# Reading a nanobody interface, one candidate at a time

The surface covered here is a patchwork. A helix offers a lysine and an aspartate, a loop rich in exposed backbone follows it, and neighboring strands add greasy patches and a glutamate. The target is a putative ATP-dependent zinc protease domain-containing protein from the DPANN group, and the sequence shown may be one domain of it. The binder is a nanobody. Every structure and every binding effect described here is computed; none has been measured.

Target: MQERVVLGLTESILVGKLEVIARIDTGATSSSIDKALVDKLNLGPVITSKIIKSASGTKERPVIKAVIQLKNIEIEDEFTVADRSHMTYPVLIGQPILKKGQFLIDPLKEVKK

Starting nanobody: EVQLVESGGGLVQPGGSLRLSCAASGGDSSSYQTGWFRQAPGKEREFVAAINTRRGTTAYADSVKGRFTISADNSKNTAYLQMNSLKPEDTAVYYCAKLNSGAGFDWGQGTLVTVSS

This is the structural model for those sequences.
């Protein structure tokens, strides 16, 4: 029973009891979650911040812990909080979660529905 | 836009106590994450404590666990930081912060805490 679970480029996940579609991003060094979803589920509190530097200046993003269920695996990890209201998916799953779950990535895998 | 006003800072001897207050007015009614950060001279601002005012859940930096307690009074839109067993290392400007609708922070002006014998 050492099969590693295969993920596509997007996956259905549970955050609390709410099902959402998350982007799977092997290039992201952290996971992120939309502020609106944090508010809806009353996630938090903030446990630290991350400094994000860009050409337009320095931004300080909040960080929370949250528990998700991904392919029937429950994972607790840190998420940066961001305004993802203009993004297709409210959650981005980055390298730390992918490592914790020991996932493999298959870009040809499609999300049901 | 939210206005955050800190108060309660001052000079105290090691082992002493202070209570900081952060009163909020105006701003985004959906903002419920309130916290404290501090910045000592020549250092980067660091997280101290936070509370989710809807649930009452809290988080603390390891350096202050067991000595500091964050709380909130929702009827007054005010958060508090009770600081006990203060050490010289706690000397800093303490900033109140609230998570804003743009997923950043709104900051207060800061209140100075000096712990010195």
């Amino acid at each position: 029973m050492q099969e590693r679970v295969v993920l596509g480029l997007t996956e259905s996940i549970l955050v609390g009891k709410l099902e959402v579609i998350a982007r799977i991003d092997t290039g992201a060094t952290s996971s992120s979650i939309d502020k609106a979803l944090v508010d809806k589920l009353n996630l938090g509190p903030v446990i630290t911040s991350k400094i994000i530097k860009s050409a337009s200046g320095t931004k300080e993003r909040p960080v929370i812990k949250a528990v998700i269920q991904l392919k029937n695996i429950e994972i607790e990890d840190e998420f940066t909080v961001a305004d993802r209201s203009h993004m297709t998916y409210p959650v981005l799953i980055g390298q730390p979660i992918l490592k914790k779950g020991q996932f493999l990535i298959d870009p040809l895998k499609e999300v049901k529905k | 836009e939210v206005q955050l006003v800190e108060s309660g800072g001052g000079l105290v001897q090691p082992g002493g106590s202070l209570r900081l207050s952060c009163a909020a007015s105006g701003g985004d009614s959906s903002s419920y994450q309130t916290g404290w950060f501090r910045q000592a001279p020549g250092k980067e601002r660091e997280f101290v404590a936070a509370i989710n005012t809807r649930r009452g859940t809290t988080a603390y930096a390891d350096s202050v666990k067991g000595r500091f307690t964050i709380s909130a009074d929702n009827s007054k839109n005010t958060a508090y930081l009770q600081m006990n067993s203060l050490k010289p290392e706690d000397t800093a400007v303490y900033y109140c912060a609230k998570l804003n609708s743009g997923a950043g922070f709104d900051w207060g002006q800061g209140t100075l805490v000096t712990v010195s014998s």

Residues are numbered sequentially along each chain.

In the starting model, the nanobody's first two binding loops (CDR1 and CDR2) cover the target's loop from Asn42 to Val46. The third, CDR3, lies over Lys35, Pro62, Val81 and Ala82. Framework residues add to this: Arg45 forms a salt bridge with the target's Glu60, while Phe47 packs on Ile47 and Thr48. Each candidate below changes the running best, which at first is this starting design.

## 1. Tyrosine 32 to leucine, serine 101 to aspartate

Tyr32, in CDR1, hydrogen-bonds to the target's Asp39 and packs against it. Ser101, in CDR3, only grazes the target's Lys35. What happens if the first becomes greasy and the second acidic?

The candidate scores about level with the running best, which stays as it was. Leu32 loses the Asp39 contacts and just brushes Asn42, while Asp101 forms a salt bridge with Lys35. The new pairing of opposite charges may offset what the tyrosine gave up.

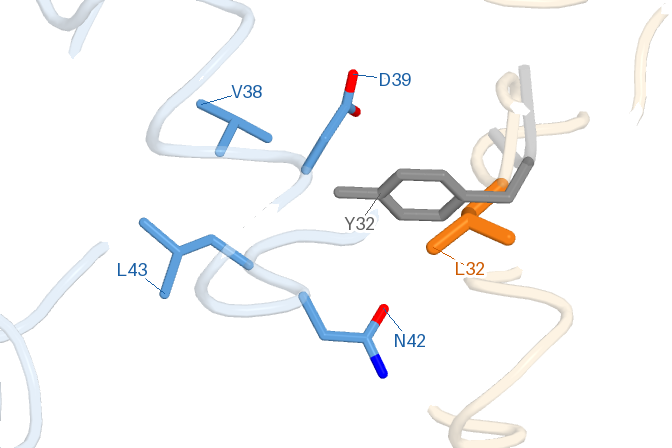
Tyrosine 32 to leucine, with the old side chain in gray, the new one in orange, and the target's Val38, Asp39, Asn42 and Leu43 in blue. These views use one predicted model apiece and draw its polar contacts as dashes; a bond that most other predictions lack is treated as absent in the text.

## 2. Threonine 57 to serine, asparagine 100 to phenylalanine

Thr57, in CDR2, lightly touches the target's Gly44 and Pro45. Asn100, in CDR3, does the same to Lys35. Is there room for a large aromatic ring at position 100, next to a slimmer residue 57?

Predicted affinity decreases sharply, and the running best is kept. The model no longer settles on a trustworthy placement, so neither new contact can be read. Serine is a close relative of threonine, so the bulk of Phe100 is the likelier problem, though the pair was not separated.

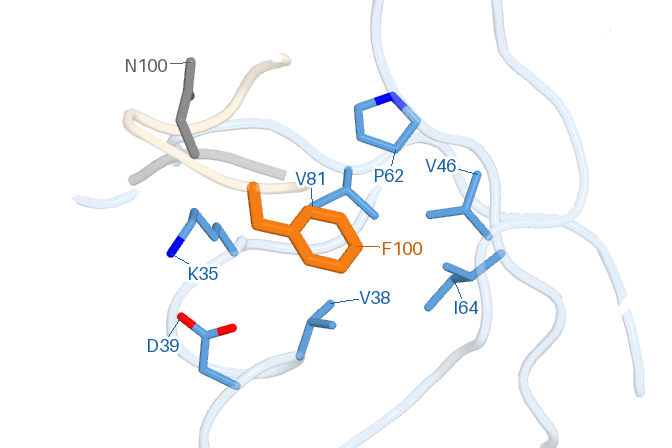
Asparagine 100 to phenylalanine, near the target's Lys35, Val38, Asp39, Val46, Pro62, Ile64 and Val81.

## 3. Tyrosine 32 to glutamate, arginine 54 to tyrosine, alanine 103 to proline

Three contact residues change together. Tyr32 bonds to and packs on the target's Asp39; Arg54, in CDR2, does both with Asn42; and Ala103, in CDR3, nestles against Lys35, Val81 and Ala82. Can the interface absorb all three mutations?

They are expected to hurt badly, and the running best does not move. No reliable pose emerges, so the new contacts are unknown. One plausible factor is Glu32, which would bring a negative charge toward the negative Asp39, but any of the three could be to blame.

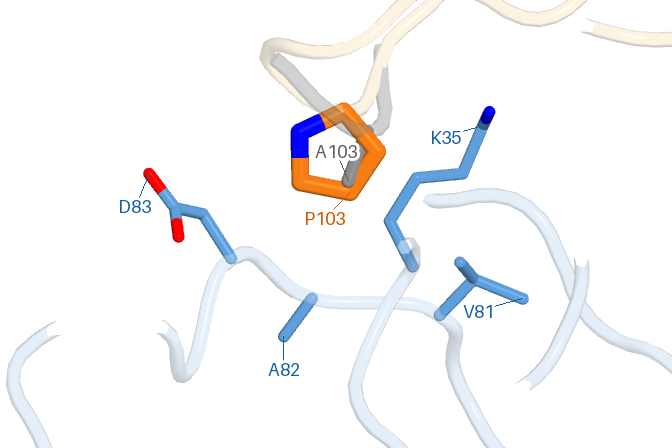
Alanine 103 to proline, with the target's Lys35, Val81, Ala82 and Asp83.

## 4. Tyrosine 32 to leucine, alanine 59 to arginine, alanine 103 to glutamine

Leucine 32 returns in new company. Ala59, in CDR2, lightly touches the target's Pro45, Val46 and Ile47, and Ala103 packs on Lys35, Val81 and Ala82. What do two longer, polar side chains do in place of these small alanines?

This candidate scores far below the running best, which remains in place. The predicted pose is too uncertain to interpret. Since leucine 32 was tolerated in the first candidate, suspicion shifts toward the bulkier residues at 59 and 103, without deciding between them.

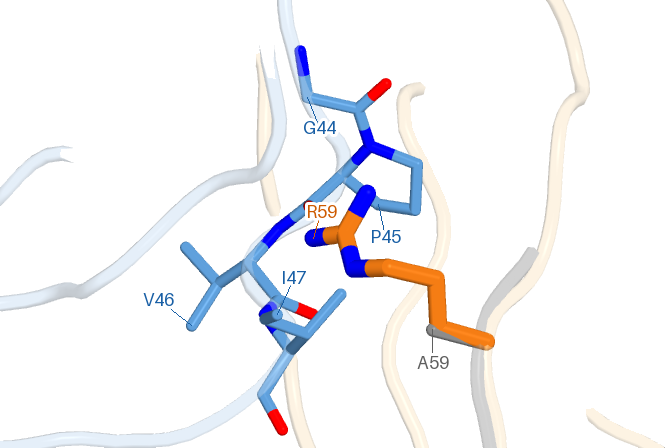
Alanine 59 to arginine, laid onto the earlier design's pose, with the target's Gly44, Pro45, Val46 and Ile47.

## 5. Glycine 56 to aspartate, glycine 102 to threonine, alanine 103 to glycine

Gly56, in CDR2, has no steady contact with the target. Gly102, in CDR3, brushes Asp83, and Ala103 packs on Lys35, Val81 and Ala82. If residue 103 shrinks instead of growing, does the interface hold?

It does: predicted affinity is essentially unchanged, and the running best stays. Asp56 still makes no steady contact. Gly103 only skims its old neighbors, but the backbone of Thr102 now hydrogen-bonds with the backbone of Asp83, which may make up for the lost packing.

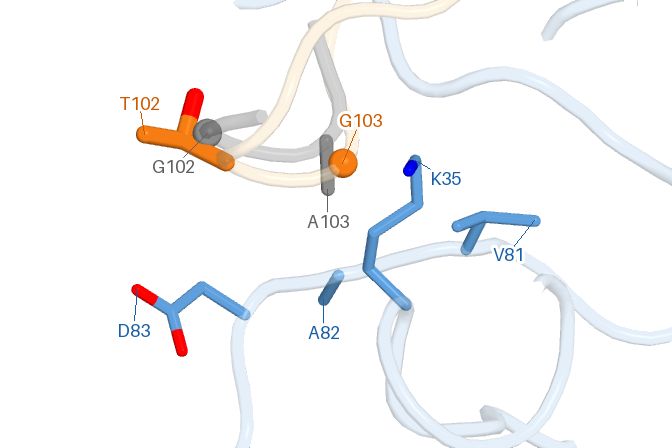
Alanine 103 to glycine and glycine 102 to threonine, with the target's Lys35, Val81, Ala82 and Asp83.

## 6. Tyrosine 32 to lysine, asparagine 100 to histidine, alanine 103 to isoleucine

Tyr32 holds the target's Asp39, Asn100 grazes Lys35, and Ala103 packs on Lys35, Val81 and Ala82. Would a positive charge facing Asp39 and a larger greasy residue at 103 improve on that?

The prediction is a large loss, so nothing is carried forward. Again the pose is not dependable. Isoleucine suits greasy neighbors but is much bulkier than alanine, so crowding at 103 is a reasonable suspicion, not an isolated cause.

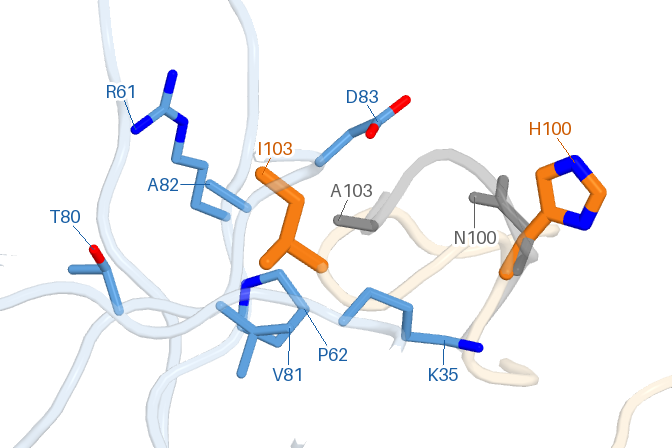
Alanine 103 to isoleucine and asparagine 100 to histidine, laid onto the earlier design's pose, with the target's Lys35, Arg61, Pro62, Thr80, Val81, Ala82 and Asp83.

## 7. Tyrosine 32 to arginine, leucine 99 to aspartate

Here Tyr32, the partner of Asp39, becomes arginine. Leu99, in CDR3, which packs on the target's Lys35 and Pro62, becomes aspartate. Could two new charges, each near an opposite one, serve better than an aromatic and a greasy side chain?

Predicted affinity drops heavily, and the running best is retained. The model gives no firm placement for either new residue. Asp99 cannot replace leucine's greasy packing against Pro62, which may matter more than its attraction to Lys35.

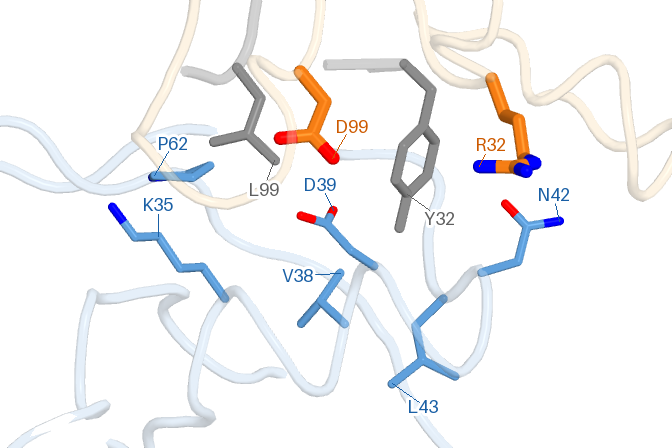
Tyrosine 32 to arginine and leucine 99 to aspartate, with the target's Lys35, Val38, Asp39, Asn42, Leu43 and Pro62.

## 8. Serine 30 to tryptophan, serine 101 to tyrosine

Ser30, in CDR1, makes no steady contact, and Ser101 barely reaches the target's Lys35. Can big aromatic rings turn these quiet positions into useful ones?

The model says no, by a wide margin, and the running best is unchanged. Its pose becomes unreliable. Both replacements are far larger than serine, so one or both may not fit.

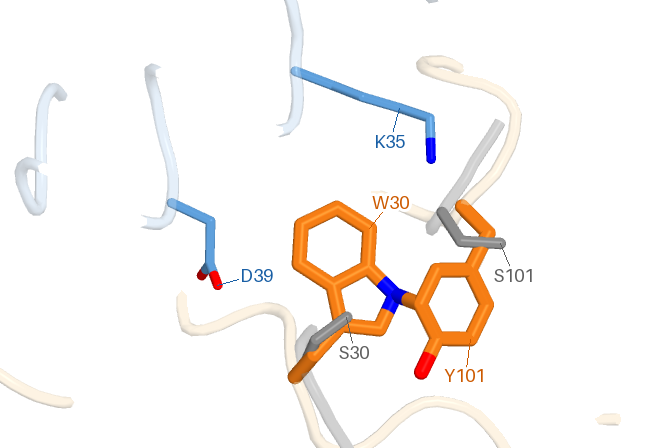
Serine 30 to tryptophan and serine 101 to tyrosine, with the target's Lys35 and Asp39.

## 9. Serine 30 to asparagine, threonine 34 to isoleucine

Both positions are in CDR1, and neither Ser30 nor Thr34 has a steady contact with the target. Can mutations at such places matter at all?

They are expected to help, and this candidate becomes the running best, carrying Asn30 and Ile34 forward. Neither new residue gains a steady contact; the one listed change is that Ala103 now also packs on the target's Asp83. That is a thin explanation, and the pair cannot be split.

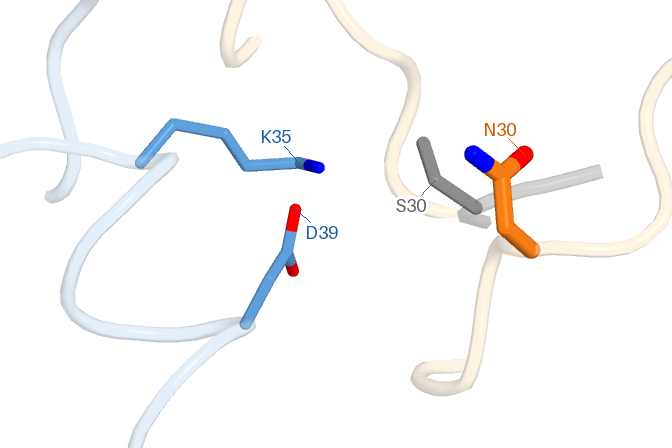
Serine 30 to asparagine, with the target's Lys35 and Asp39.

## 10. Asparagine 52 to proline, serine 101 to tyrosine

Asn52, in CDR2, is busy: its side chain hydrogen-bonds to the backbone of the target's Asn42 and Leu43 and to the Asn42 side chain, and it packs on Pro45. Ser101 still grazes Lys35. What if proline replaces the first and tyrosine the second?

The candidate falls far below the running best, which holds. No confident arrangement is predicted. Proline's side chain cannot hydrogen-bond, so Asn52's polar contacts would be lost, though Tyr101 also accompanied an earlier large loss.

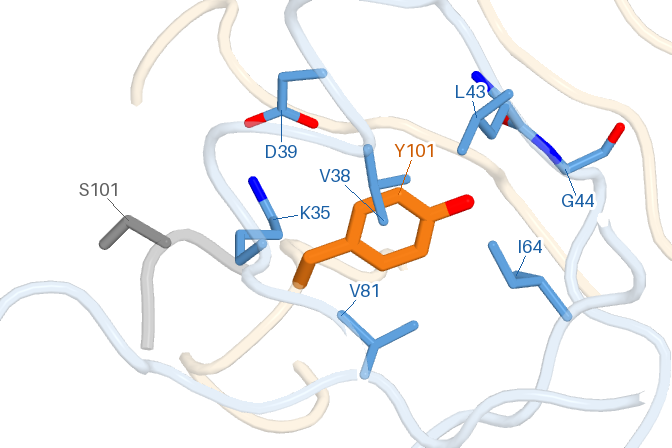
Serine 101 to tyrosine, laid onto the earlier design's pose, with the target's Lys35, Val38, Asp39, Leu43, Gly44, Ile64 and Val81.

## 11. Serine 29 to phenylalanine, isoleucine 34 to valine

Ser29 and Ile34, both in CDR1, have no steady contact with the target. Does it matter if one gains a ring and the other loses a little bulk?

Apparently so: predicted affinity decreases, though less drastically than in the large losses above, and the running best keeps Ser29 and Ile34. Phe29 and Val34 also lack steady contacts, so the interface offers no explanation.

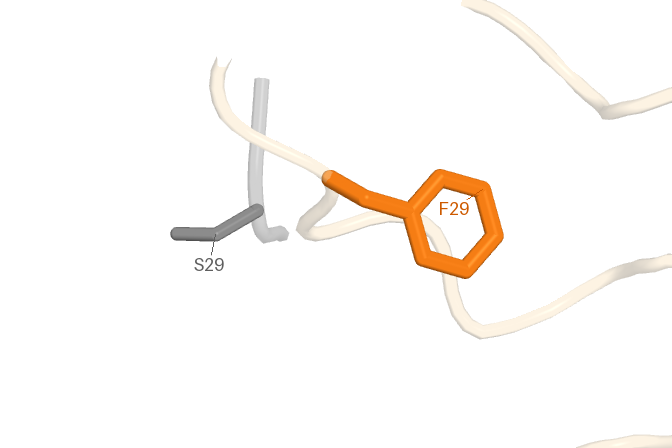
Serine 29 to phenylalanine, with no target residue close enough to be drawn.

## 12. Alanine 50 to glycine, arginine 54 to tyrosine, serine 101 to alanine

Ala50, in CDR2, packs on the target's Val46. Arg54 packs on Asn42, and Ser101 brushes Lys35. Can the binder trim two side chains and trade a charge for a ring?

This candidate scores above the running best and replaces it, so Gly50, Tyr54 and Ala101 are kept. Gly50 touches Pro45 and Val46 only lightly, Tyr54 still packs on Asn42, and Ala101 still skims Lys35. Elsewhere, Gln33 stops packing on Pro45, while Arg55 gains a hydrogen bond to the backbone of Leu41. That bond may contribute, but no single mutation can claim the gain.

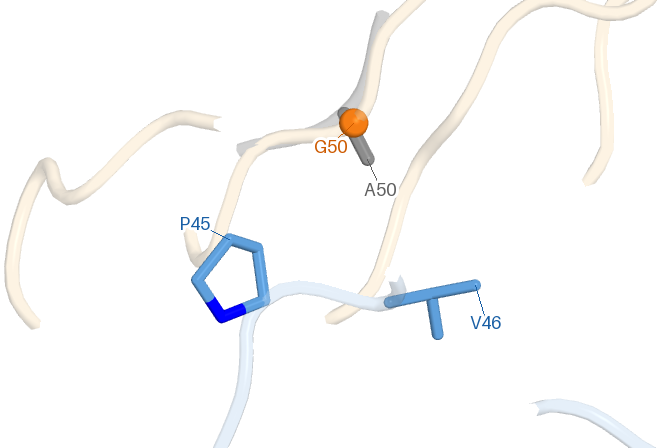
Alanine 50 to glycine, with the target's Pro45 and Val46.

## 13. Tyrosine 54 to histidine, glycine 102 to tyrosine

Tyr54 packs on the target's Asn42, and Gly102 grazes Asp83. Would a smaller ring at 54 and a much larger one at 102 shift the balance?

Hardly: the two designs come out about even, and the running best stays. His54 touches Asn42 only lightly, and Tyr102 adds little at Asp83. Gln33 no longer packs on Val46, but Tyr32 regains its bond and packing with Asp39, and Asn52 bonds to Asn42. These gains and losses may roughly cancel.

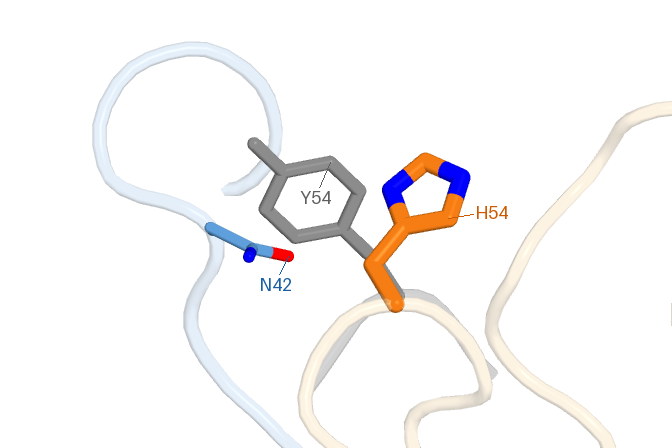
Tyrosine 54 to histidine, with the target's Asn42.

## 14. Tyrosine 54 to tryptophan, asparagine 100 to tyrosine

Tyr54 packs on the target's Asn42, while Asn100 barely meets Lys35. Does more aromatic surface at both places strengthen the hold?

It is expected to hurt severely, leaving the running best in place. Yet Trp54 still packs on Asn42, and Tyr100 still grazes Lys35. These contacts do not account for so large a loss.

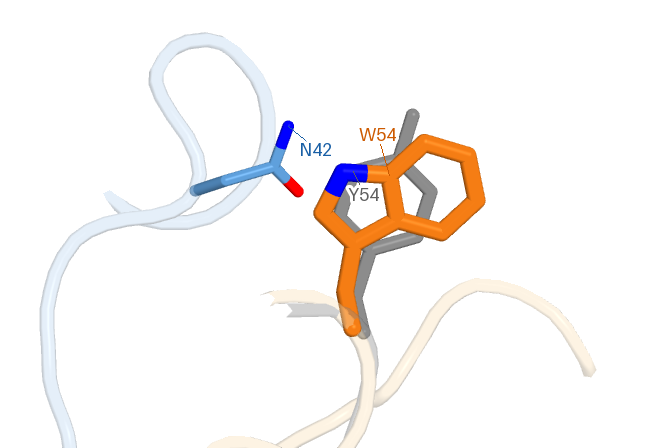
Tyrosine 54 to tryptophan, with the target's Asn42.

## 15. Asparagine 30 to serine, glycine 50 to tyrosine

Asn30 now lightly touches the target's Asp39, and Gly50 skims Pro45 and Val46. What follows if the first reverts to serine and the second gains a large ring?

Predicted affinity falls steeply, and the running best retains Asn30 and Gly50. The model loses its confident pose. Tyrosine is vastly bigger than glycine, so crowding near Pro45 and Val46 is a likely cause, although the reversion at 30 may also play a part.

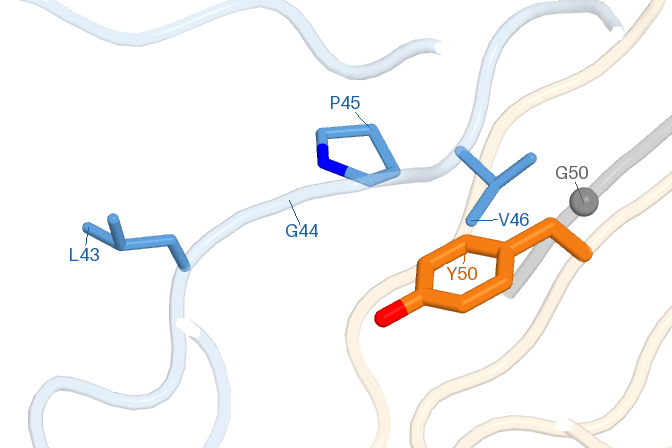
Glycine 50 to tyrosine, with the target's Leu43, Gly44, Pro45 and Val46.

## 16. Glutamine 33 to asparagine, tyrosine 54 to arginine

Gln33, in CDR1, hydrogen-bonds to the backbone of the target's Leu43 and Val46 and packs on Val46. Tyr54 packs on Asn42. Is a shorter amide at 33, with arginine back at 54, a better match?

The candidate scores above the running best and takes its place, with both mutations kept. Asn33 keeps the Leu43 backbone bond and the Val46 packing but drops the bond to Val46. Arg54 packs on Asn42 and hydrogen-bonds to it as well. Tyr32 now bonds to the backbone of Val38 and packs on Asp39 and Asn42, while Asn52 loses its bond to Leu43 and Arg55 its packing on Asn42. The added polar contacts may outweigh those losses, but the two mutations were not tested apart.

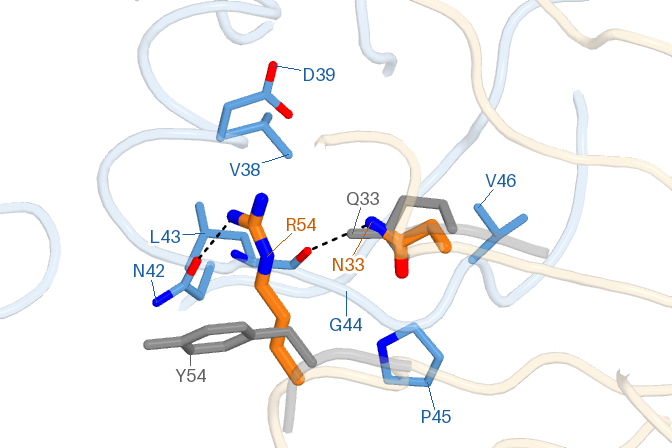
Glutamine 33 to asparagine and tyrosine 54 to arginine, with the target's Val38, Asp39, Asn42, Leu43, Gly44, Pro45 and Val46.

## The overall best design

The last candidate is the overall best, with a predicted affinity far above the start. It differs from the starting nanobody by Asn30, Asn33, Ile34, Gly50 and Ala101; position 54 is arginine again.

Final nanobody: EVQLVESGGGLVQPGGSLRLSCAASGGDSNSYNIGWFRQAPGKEREFVAGINTRRGTTAYADSVKGRFTISADNSKNTAYLQMNSLKPEDTAVYYCAKLNAGAGFDWGQGTLVTVSS

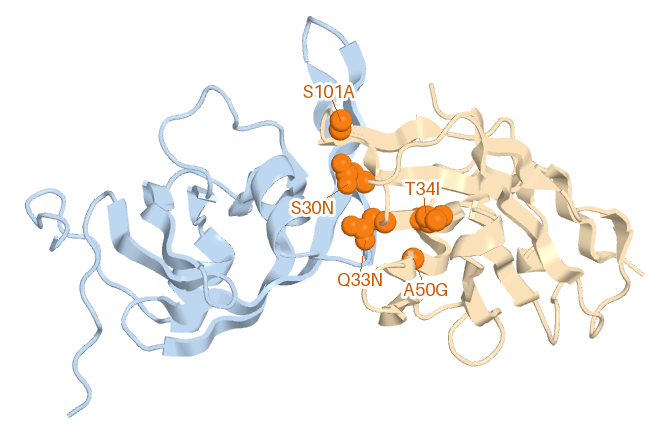
The whole final complex, with the target in pale blue, the binder in pale orange, and the side chains that differ from the start as orange spheres.

## What this target wants from a binder

The predictions favor polar side chains over the target's Asn42 to Val46 loop. In the final model, the binder's Asn33, Asn52 and Arg55 hydrogen-bond to exposed backbone there or at neighboring Leu41, and Arg54 bonds to Asn42 itself. Position 54 accepts several residues, but tryptophan came with a large loss.

Tyr32 is worth keeping, though not proven essential: leucine was tolerated once, while every charged replacement came in a failing combination. Near Pro45 and Val46, small residues at 50 and 59 look safest, since their bulky replacements appeared only in poor candidates.

Over Lys35, Pro62, Val81 and Ala82, CDR3 seems to need a greasy Leu99 and a small residue at 103. Glycine there was tolerated in company, whereas proline, glutamine and isoleucine all accompanied large losses. Aromatic residues at 100 and tyrosine at 101 are best avoided, while 102 is more forgiving. Phe105 packs on Val46, Ser49, Glu60 and Pro62, and framework Arg45 pairs its charge with Glu60; neither was varied, so their importance is inferred from contacts alone.

Finally, positions without steady contacts still deserve care. Asn30 and Ile34 arrived together with a predicted gain that contacts barely explain. Because most mutations came in groups, these are leanings to test one at a time, not rules.